# Reading a minibinder's interface with an RsbRD N-terminal domain protein

The binder covers a helical surface of the target, an RsbT co-antagonist protein RsbRD N-terminal domain-containing protein from unclassified Acidobacteriota. Aromatic and aliphatic side chains share this surface with several acidic residues and a few basic ones. All structures and binding effects here are computed estimates, untested by experiment.

Target sequence: MSSSTGRADFDRRVDTIEEAYEFFLAYASQGLPSDHSSATGQQIRQYLQGCDTALAGLGDFVLAFVDHAGLDQARYRAFVAVIERDARDAGAAIQLVLSLSAIGSQVIDNLNASIHLRALLTDLFLIDEVLKTASRA

Starting binder, 64 residues: SDEEEIEEIKEKIEYYIDRLEEIKNEMDDNPESLSDAERAYLESAYEQALFMLFVLLRKLRKAQ

The two are predicted to dock like this:
């Protein structure tokens, strides 16, 4: 697990979460009562599961980078804790939705409105830019 | 190809710009007919689409 936290793995996880968010917006707009009667319905469970999997260990890359670059450990560790809390919150919401026997558009609309994925993505965008800035200095 | 990816991102950006206009028009066309709950729903939909547009603009910047 920790051995796979390099930059490329971090970028792939962020991309997975972004793609899931995009798919969730599209799914919420379709007015489907359930995931059972369409190919799109099969995809919603795949995107939910893939997103949940991508949440694991998101802070590990940041911590490894900070160690090697000699950056301010205290501030970076504090923000990694924010990332990890937001990832846990998003994961809890995703698992709740995955527990349902039928996943219609309305429950995905409520997942999207609950803010958890946007909060997490905002954290990831901020830390990505901070690390790039710190590397140039 | 990188050119195909960039064009797909641009098409999605246009879609979400259009979607934002649609939501704004729905709120503005007959504002007295919207309940508080209906307006809150549309405002939430606007925020979600706006965030997606932000994600896409960020992706476009990175692809170029």
């Amino acid at each position: 697990m920790s051995s796979s936290t390099g930059r490329a793995d971090f970028d792939r996880r962020v991309d997975t979460i972004e793609e899931a968010y995009e798919f969730f917006l599209a799914y919420a707009s379709q007015g489907l009562p359930s995931d059972h009667s369409s190919a799109t319905g099969q995809q919603i469970r795949q995107y939910l599961q893939g997103c949940d999997t991508a949440l694991a260990g998101l802070g590990d890359f940041v911590l490894a980078f900070v160690d090697h670059a000699g950056l301010d450990q205290a501030r970076y560790r504090a923000f990694v804790a924010v990332i990890e809390r937001d990832a846990r919150d998003a994961g809890a919401a995703i698992q709740l939705v995955l527990s349902l026997s039928a996943i219609g558009s309305q429950v995905i609309d409520n997942l999207n409105a609950s803010i958890h994925l946007r909060a997490l993505l905002t954290d990831l965008f901020l830390i990505d830019e901070v690390l790039k800035t710190a590397s140039r200095a | 190809s990188d050119e195909e990816e960039i064009e797909e991102i641009k098409e999605k950006i246009e879609y979400y710009i259009d979607r934002l206009e649609e939501i704004k028009n729905e709120m503005d066309d007959n504002p007295e007919s919207l309940s508080d709950a209906e307006r809150a729903y549309l405002e939430s939909a606007y925020e979600q689409a706006l965030f997606m547009l932000f994600v896409l603009l960020r992706k476009l910047r990175k692809a170029q």

The binder's second helix supplies most contacts, through Q48, F51, M52, F54, V55, R58 and K59, while its first helix adds K12 and Y16. Mutations always refer to the binder, and the starting design is the first running best.

## 1. Candidate E11A/L20A/P31A/L57F

Variant E11A/L20A/P31A/L57F is predicted to preserve affinity. None of these positions holds a lasting contact with the target, before or after mutation. Elsewhere, binder Y41 gains a hydrogen bond to target D109, with no evident benefit. The running best stays.

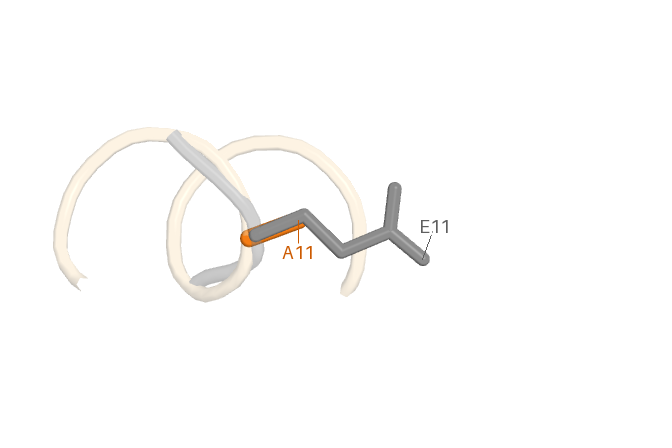
E11A, with no target residue near enough to draw; close-ups show old side chains in gray, new ones in orange and target residues in blue. Throughout, dashed lines are the polar contacts of just the one model drawn; the description keeps to bonds found in a majority of the models.

## 2. Candidate F51Y/F54T

The binder with F51Y/F54T is expected to bind far less avidly than the running best. Originally, F51 lies against target Y21, R118 and L121, and F54 against target F125. The candidate cannot be placed reliably, so its contacts are unknown. Adding a hydroxyl to one ring and removing the other may spoil the nonpolar packing. Neither mutation is kept.

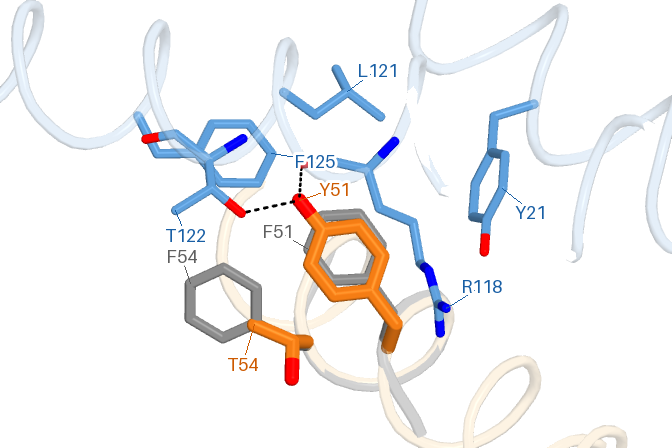
F51Y/F54T with target Y21, R118, L121, T122 and F125.

## 3. Candidate Y16H/F51H/M52L/K59R

If Y16H/F51H/M52L/K59R is made, predicted binding becomes much worse. All these positions serve the interface: Y16 touches target L25, M52 spans target Y21, E22 and L25, and K59 pairs with target E18. A polar histidine may suit the F51 site poorly, but no dependable pose emerges and the cause cannot be isolated. The set is dropped.

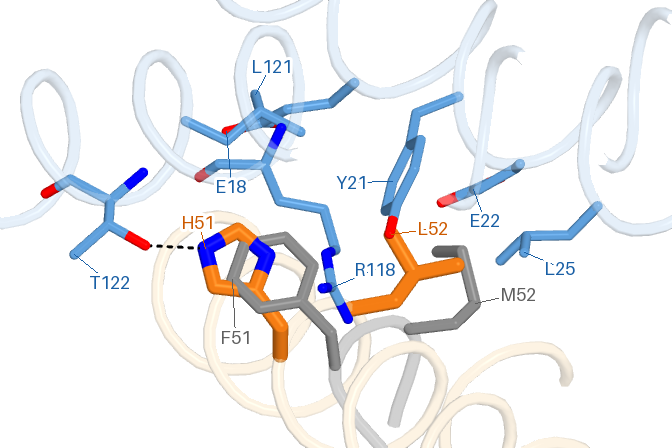
F51H/M52L with target E18, Y21, E22, L25, R118, L121 and T122.

## 4. Candidate K12T/F51D

If tested, K12T/F51D is expected to come out far behind the running best. The binder adopts a different pose, with T12 lacking the salt bridge that K12 made to target E22. D51 pairs with target R118 but gives up the ring's packing, and the new ion pair apparently cannot cover these losses. Both mutations are discarded.

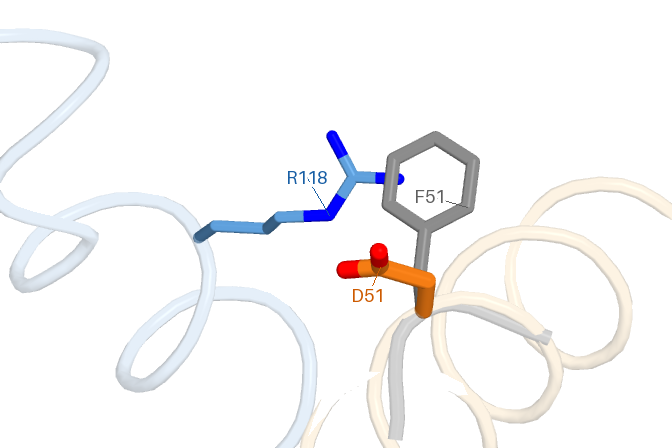
F51D with target R118, the old binder laid onto the new pose.

## 5. Candidate Q48E/F54E

Variant Q48E/F54E is modeled as affinity-lowering. E48 retains the backbone hydrogen bond to target Y21 and the packing with target L25 and N112, but brings a negative charge near target D109. E54 loses touch with target F125, and binder Y16 with target L25. Repulsion and lost packing plausibly both contribute, and the running best stands.

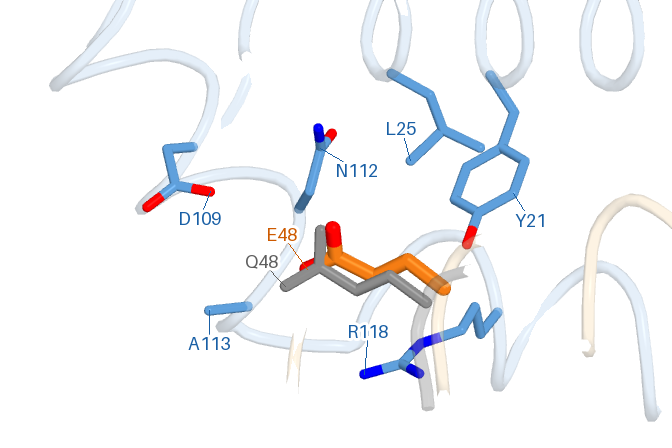
Q48E with target Y21, L25, D109, N112, A113 and R118.

## 6. Candidate E8I/F54Y

The binder with E8I/F54Y is predicted to bind about as avidly as the running best. Position 8 stays clear of the target, and Y54 rests on target F125 as phenylalanine did. This site appears to tolerate a hydroxyl when the ring remains. Neither mutation is carried forward.

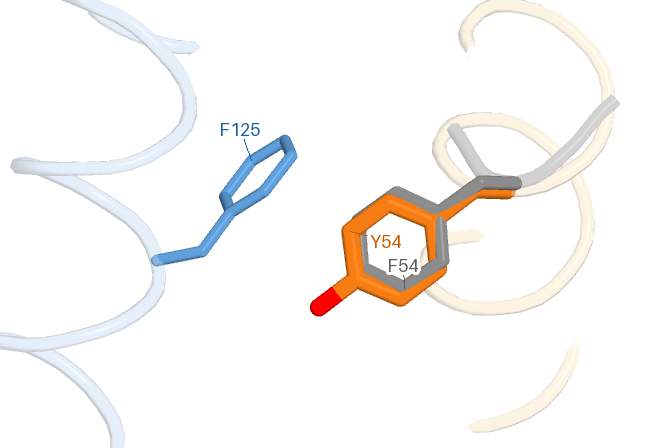
F54Y with target F125.

## 7. Candidate K12R/E22S/S33I/Q48M

With K12R/E22S/S33I/Q48M, the binder is expected to bind about equally well. R12 keeps the salt bridge to target E22, which binder Y16 now also touches and hydrogen-bonds. M48 preserves the glutamine's contacts, including the backbone hydrogen bond, and reaches target A113. Binder positions 22 and 33 remain outside the interface. The added contacts bring no clear gain, so the starting design remains.

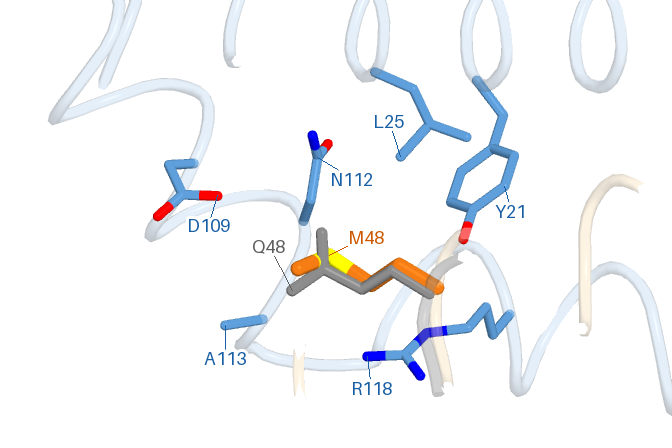
Q48M with target Y21, L25, D109, N112, A113 and R118.

## 8. Candidate K12I/F51W

In a test, K12I/F51W is predicted to fall far behind the running best. The model finds no trustworthy placement. Isoleucine cannot reproduce the ion pair with target E22, and tryptophan may be too bulky for the site beside target Y21, R118 and L121. Both explanations are inferences, and the pair is dropped.

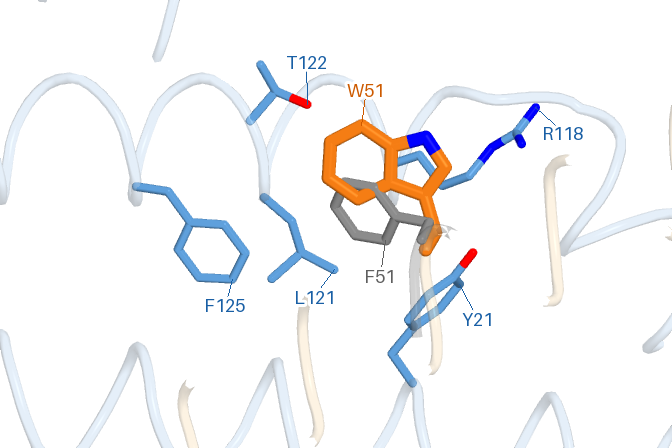
F51W with target Y21, R118, L121, T122 and F125.

## 9. Candidate K12R/Y16W/E32G/Y41H

Variant K12R/Y16W/E32G/Y41H is predicted to enhance affinity. Where Y16 touched only target L25, W16 also lies against target E22 and hydrogen-bonds to it, a pairing that suits the broad indole and its NH. R12 maintains the salt bridge to that same glutamate. H41 hydrogen-bonds to target D109, which Y41 only grazed, while loop position 32 stays off the target.

Binder K62 gains a salt bridge to target D128, though it also approaches the like-charged target R7. No single mutation can take the credit, and all four enter the new running best.

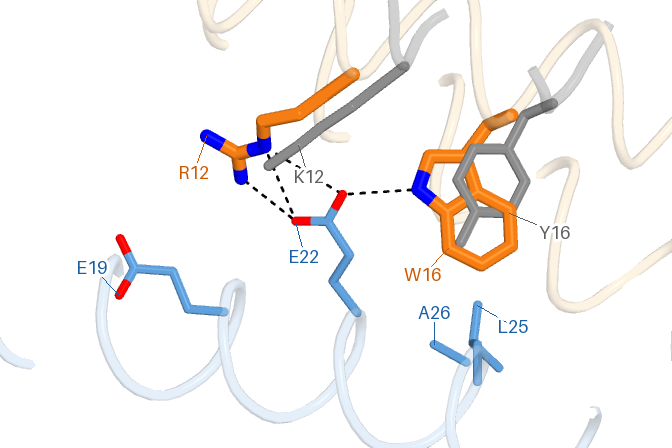
Y16W/K12R with target E19, E22, L25 and A26.

## 10. Candidate E7R/A49V

The binder with E7R/A49V is expected to bind more avidly than the running best. Binder position 7 has no lasting target contact in either form, and V49, like alanine, only brushes target L25. Binder W16 now reaches target A26, perhaps through a small shift in helix packing, but the mutated residues' own contacts do not explain the gain. Both mutations are carried forward.

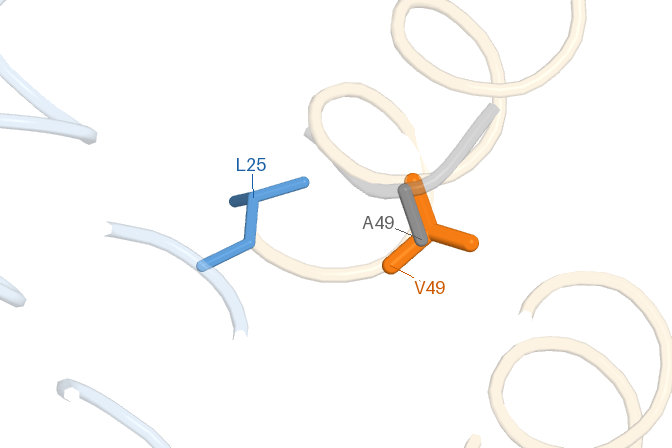
A49V with target L25.

## 11. Candidate H41Y/F51G

If H41Y/F51G is made, modeled binding gets worse. Y41 lies against target D109 and hydrogen-bonds to it, whereas H41 only skims it in the running best. G51 keeps just a faint touch on target Y21, with nothing against target R118 or L121. Elsewhere, binder Q48 loses target L25, and binder K59 adds packing with target E18. The missing ring probably outweighs the gains, and the candidate is set aside.

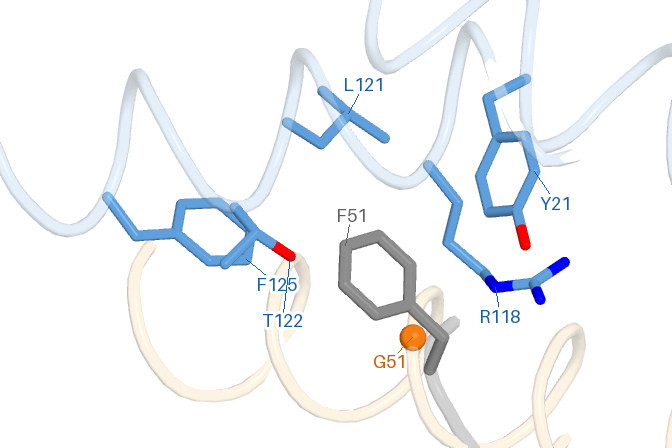
F51G with target Y21, R118, L121, T122 and F125.

## 12. Candidate F51W/V55M

If tested, F51W/V55M is expected to finish far behind the running best. W51 keeps target R118 and L121 and adds target T122 and F125, but leaves target Y21. M55 gives up valine's contact with target E18, retains target F125 and reaches target Y21 and L121. The larger side chains touch more residues yet may fit less well. Neither is retained.

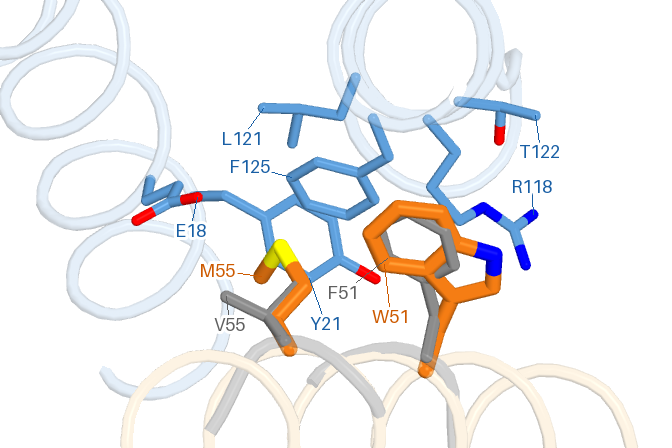
F51W/V55M with target E18, Y21, R118, L121, T122 and F125.

## 13. Candidate E47Y/K59E

Variant E47Y/K59E is computed to lower affinity. In the running best, K59 forms salt bridges with target D15 and E18, and E59 faces those same acids with a repelling charge. Y47 loses a marginal contact with target R118, and binder K62 moves away from target D128 and K132. The charge reversal is the likeliest cause. The running best is unchanged.

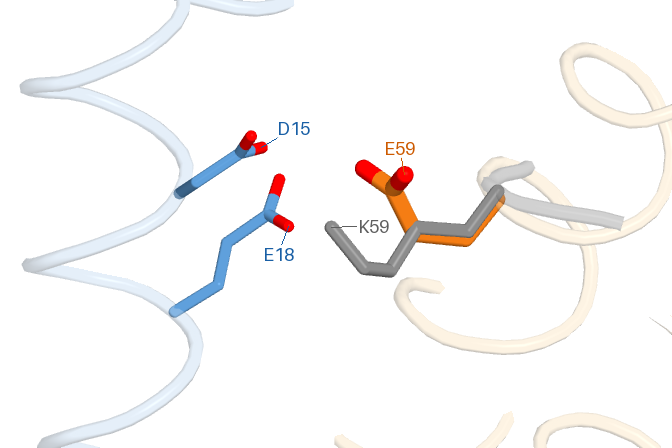
K59E with target D15 and E18.

## 14. Candidate R12A/W16Y/F54Y/L56I

The binder with R12A/W16Y/F54Y/L56I is predicted to bind far less avidly than the running best. Its placement is too uncertain to read contacts. Alanine cannot replace R12's salt bridge to target E22, and tyrosine offers less surface than W16 for target E22, L25 and A26. F54Y was tolerated in candidate 6, and L56 only grazes target E22, so suspicion falls mainly on the first helix. The set is discarded.

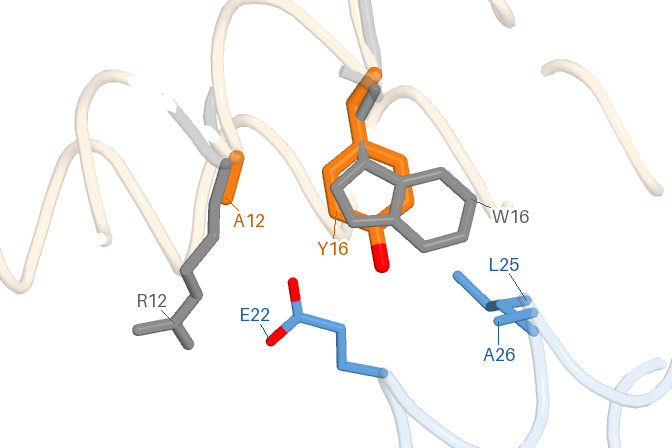
W16Y/R12A with target E22, L25 and A26, the variant laid onto the earlier design's pose.

## 15. Candidate W16L/L56H

With W16L/L56H, the binder is expected to bind much worse. L16 keeps none of the tryptophan's contacts with target E22, L25 and A26. H56 now rests against target E22 and hydrogen-bonds to it, but binder Q48 loses its backbone bond to target Y21, and binder K59 its bridge to target D15. The indole may help seat the wider interface. Both mutations are dropped.

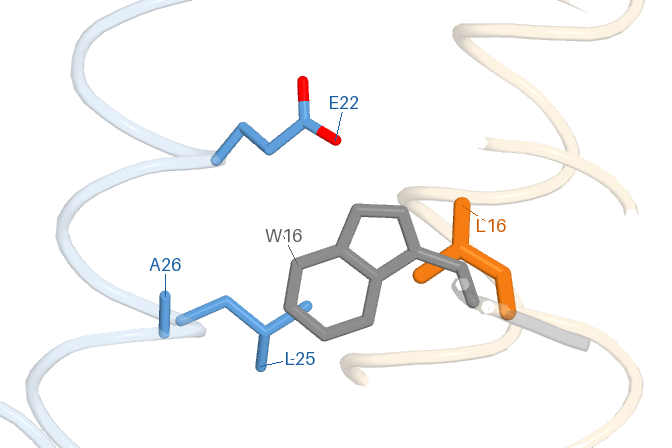
W16L with target E22, L25 and A26.

## 16. Candidate D18A/L57Y

If tested, D18A/L57Y is predicted to come out ahead of the running best. Neither position contacts the target persistently, before or after, so the contacts leave the gain unexplained. Alanine favors helices more than aspartate does and might steady the binder's first helix. Both mutations are kept.

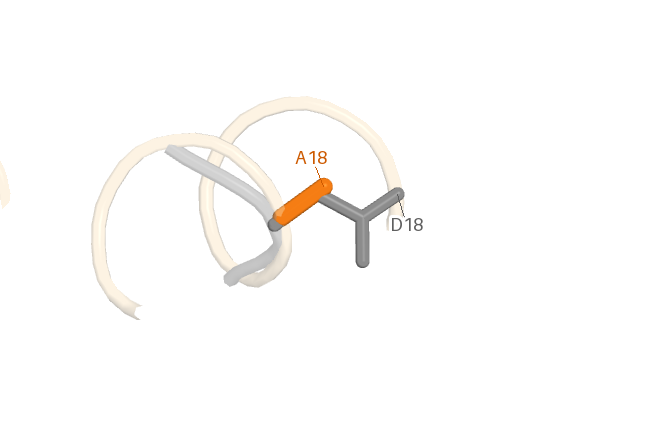
D18A, with no target residue near enough to draw.

## The final design and what the target favors

The overall best is candidate 16, carrying E7R/K12R/Y16W/D18A/E32G/Y41H/A49V/L57Y. Its interface is modeled with confidence, and it is predicted to bind far better than the starting design.

Final binder: SDEEEIREIKERIEYWIARLEEIKNEMDDNPGSLSDAERAHLESAYEQVLFMLFVLYRKLRKAQ

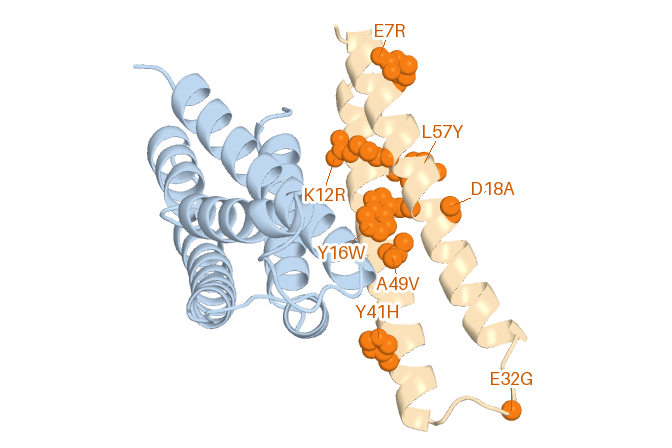
The whole final complex, with the target in pale blue, the binder in pale orange and side chains that differ from the start as orange spheres.

The predictions favor a largely nonpolar center on the binder's second helix. F51 meets target Y21, R118 and L121, and every candidate replacing it fares worse, though always with other mutations present. Position 54 suits phenylalanine or tyrosine against target F125. M52 and V55 complete this center, and position 48 accepts glutamine or methionine near target L25 and N112.

Around the center, the predictions favor positive charges facing the target's acids: lysine or arginine at binder position 12 for target E22, K59 for target D15 and E18, and R58 for target D128. At position 16 they favor tryptophan, which combines a hydrogen bond to target E22 with packing over target L25 and A26.

They disfavor acids at binder positions 48, 51, 54 and 59, loss of the charge at 12, leucine at 16, and enlarging 51 and 55 together merely to add contacts.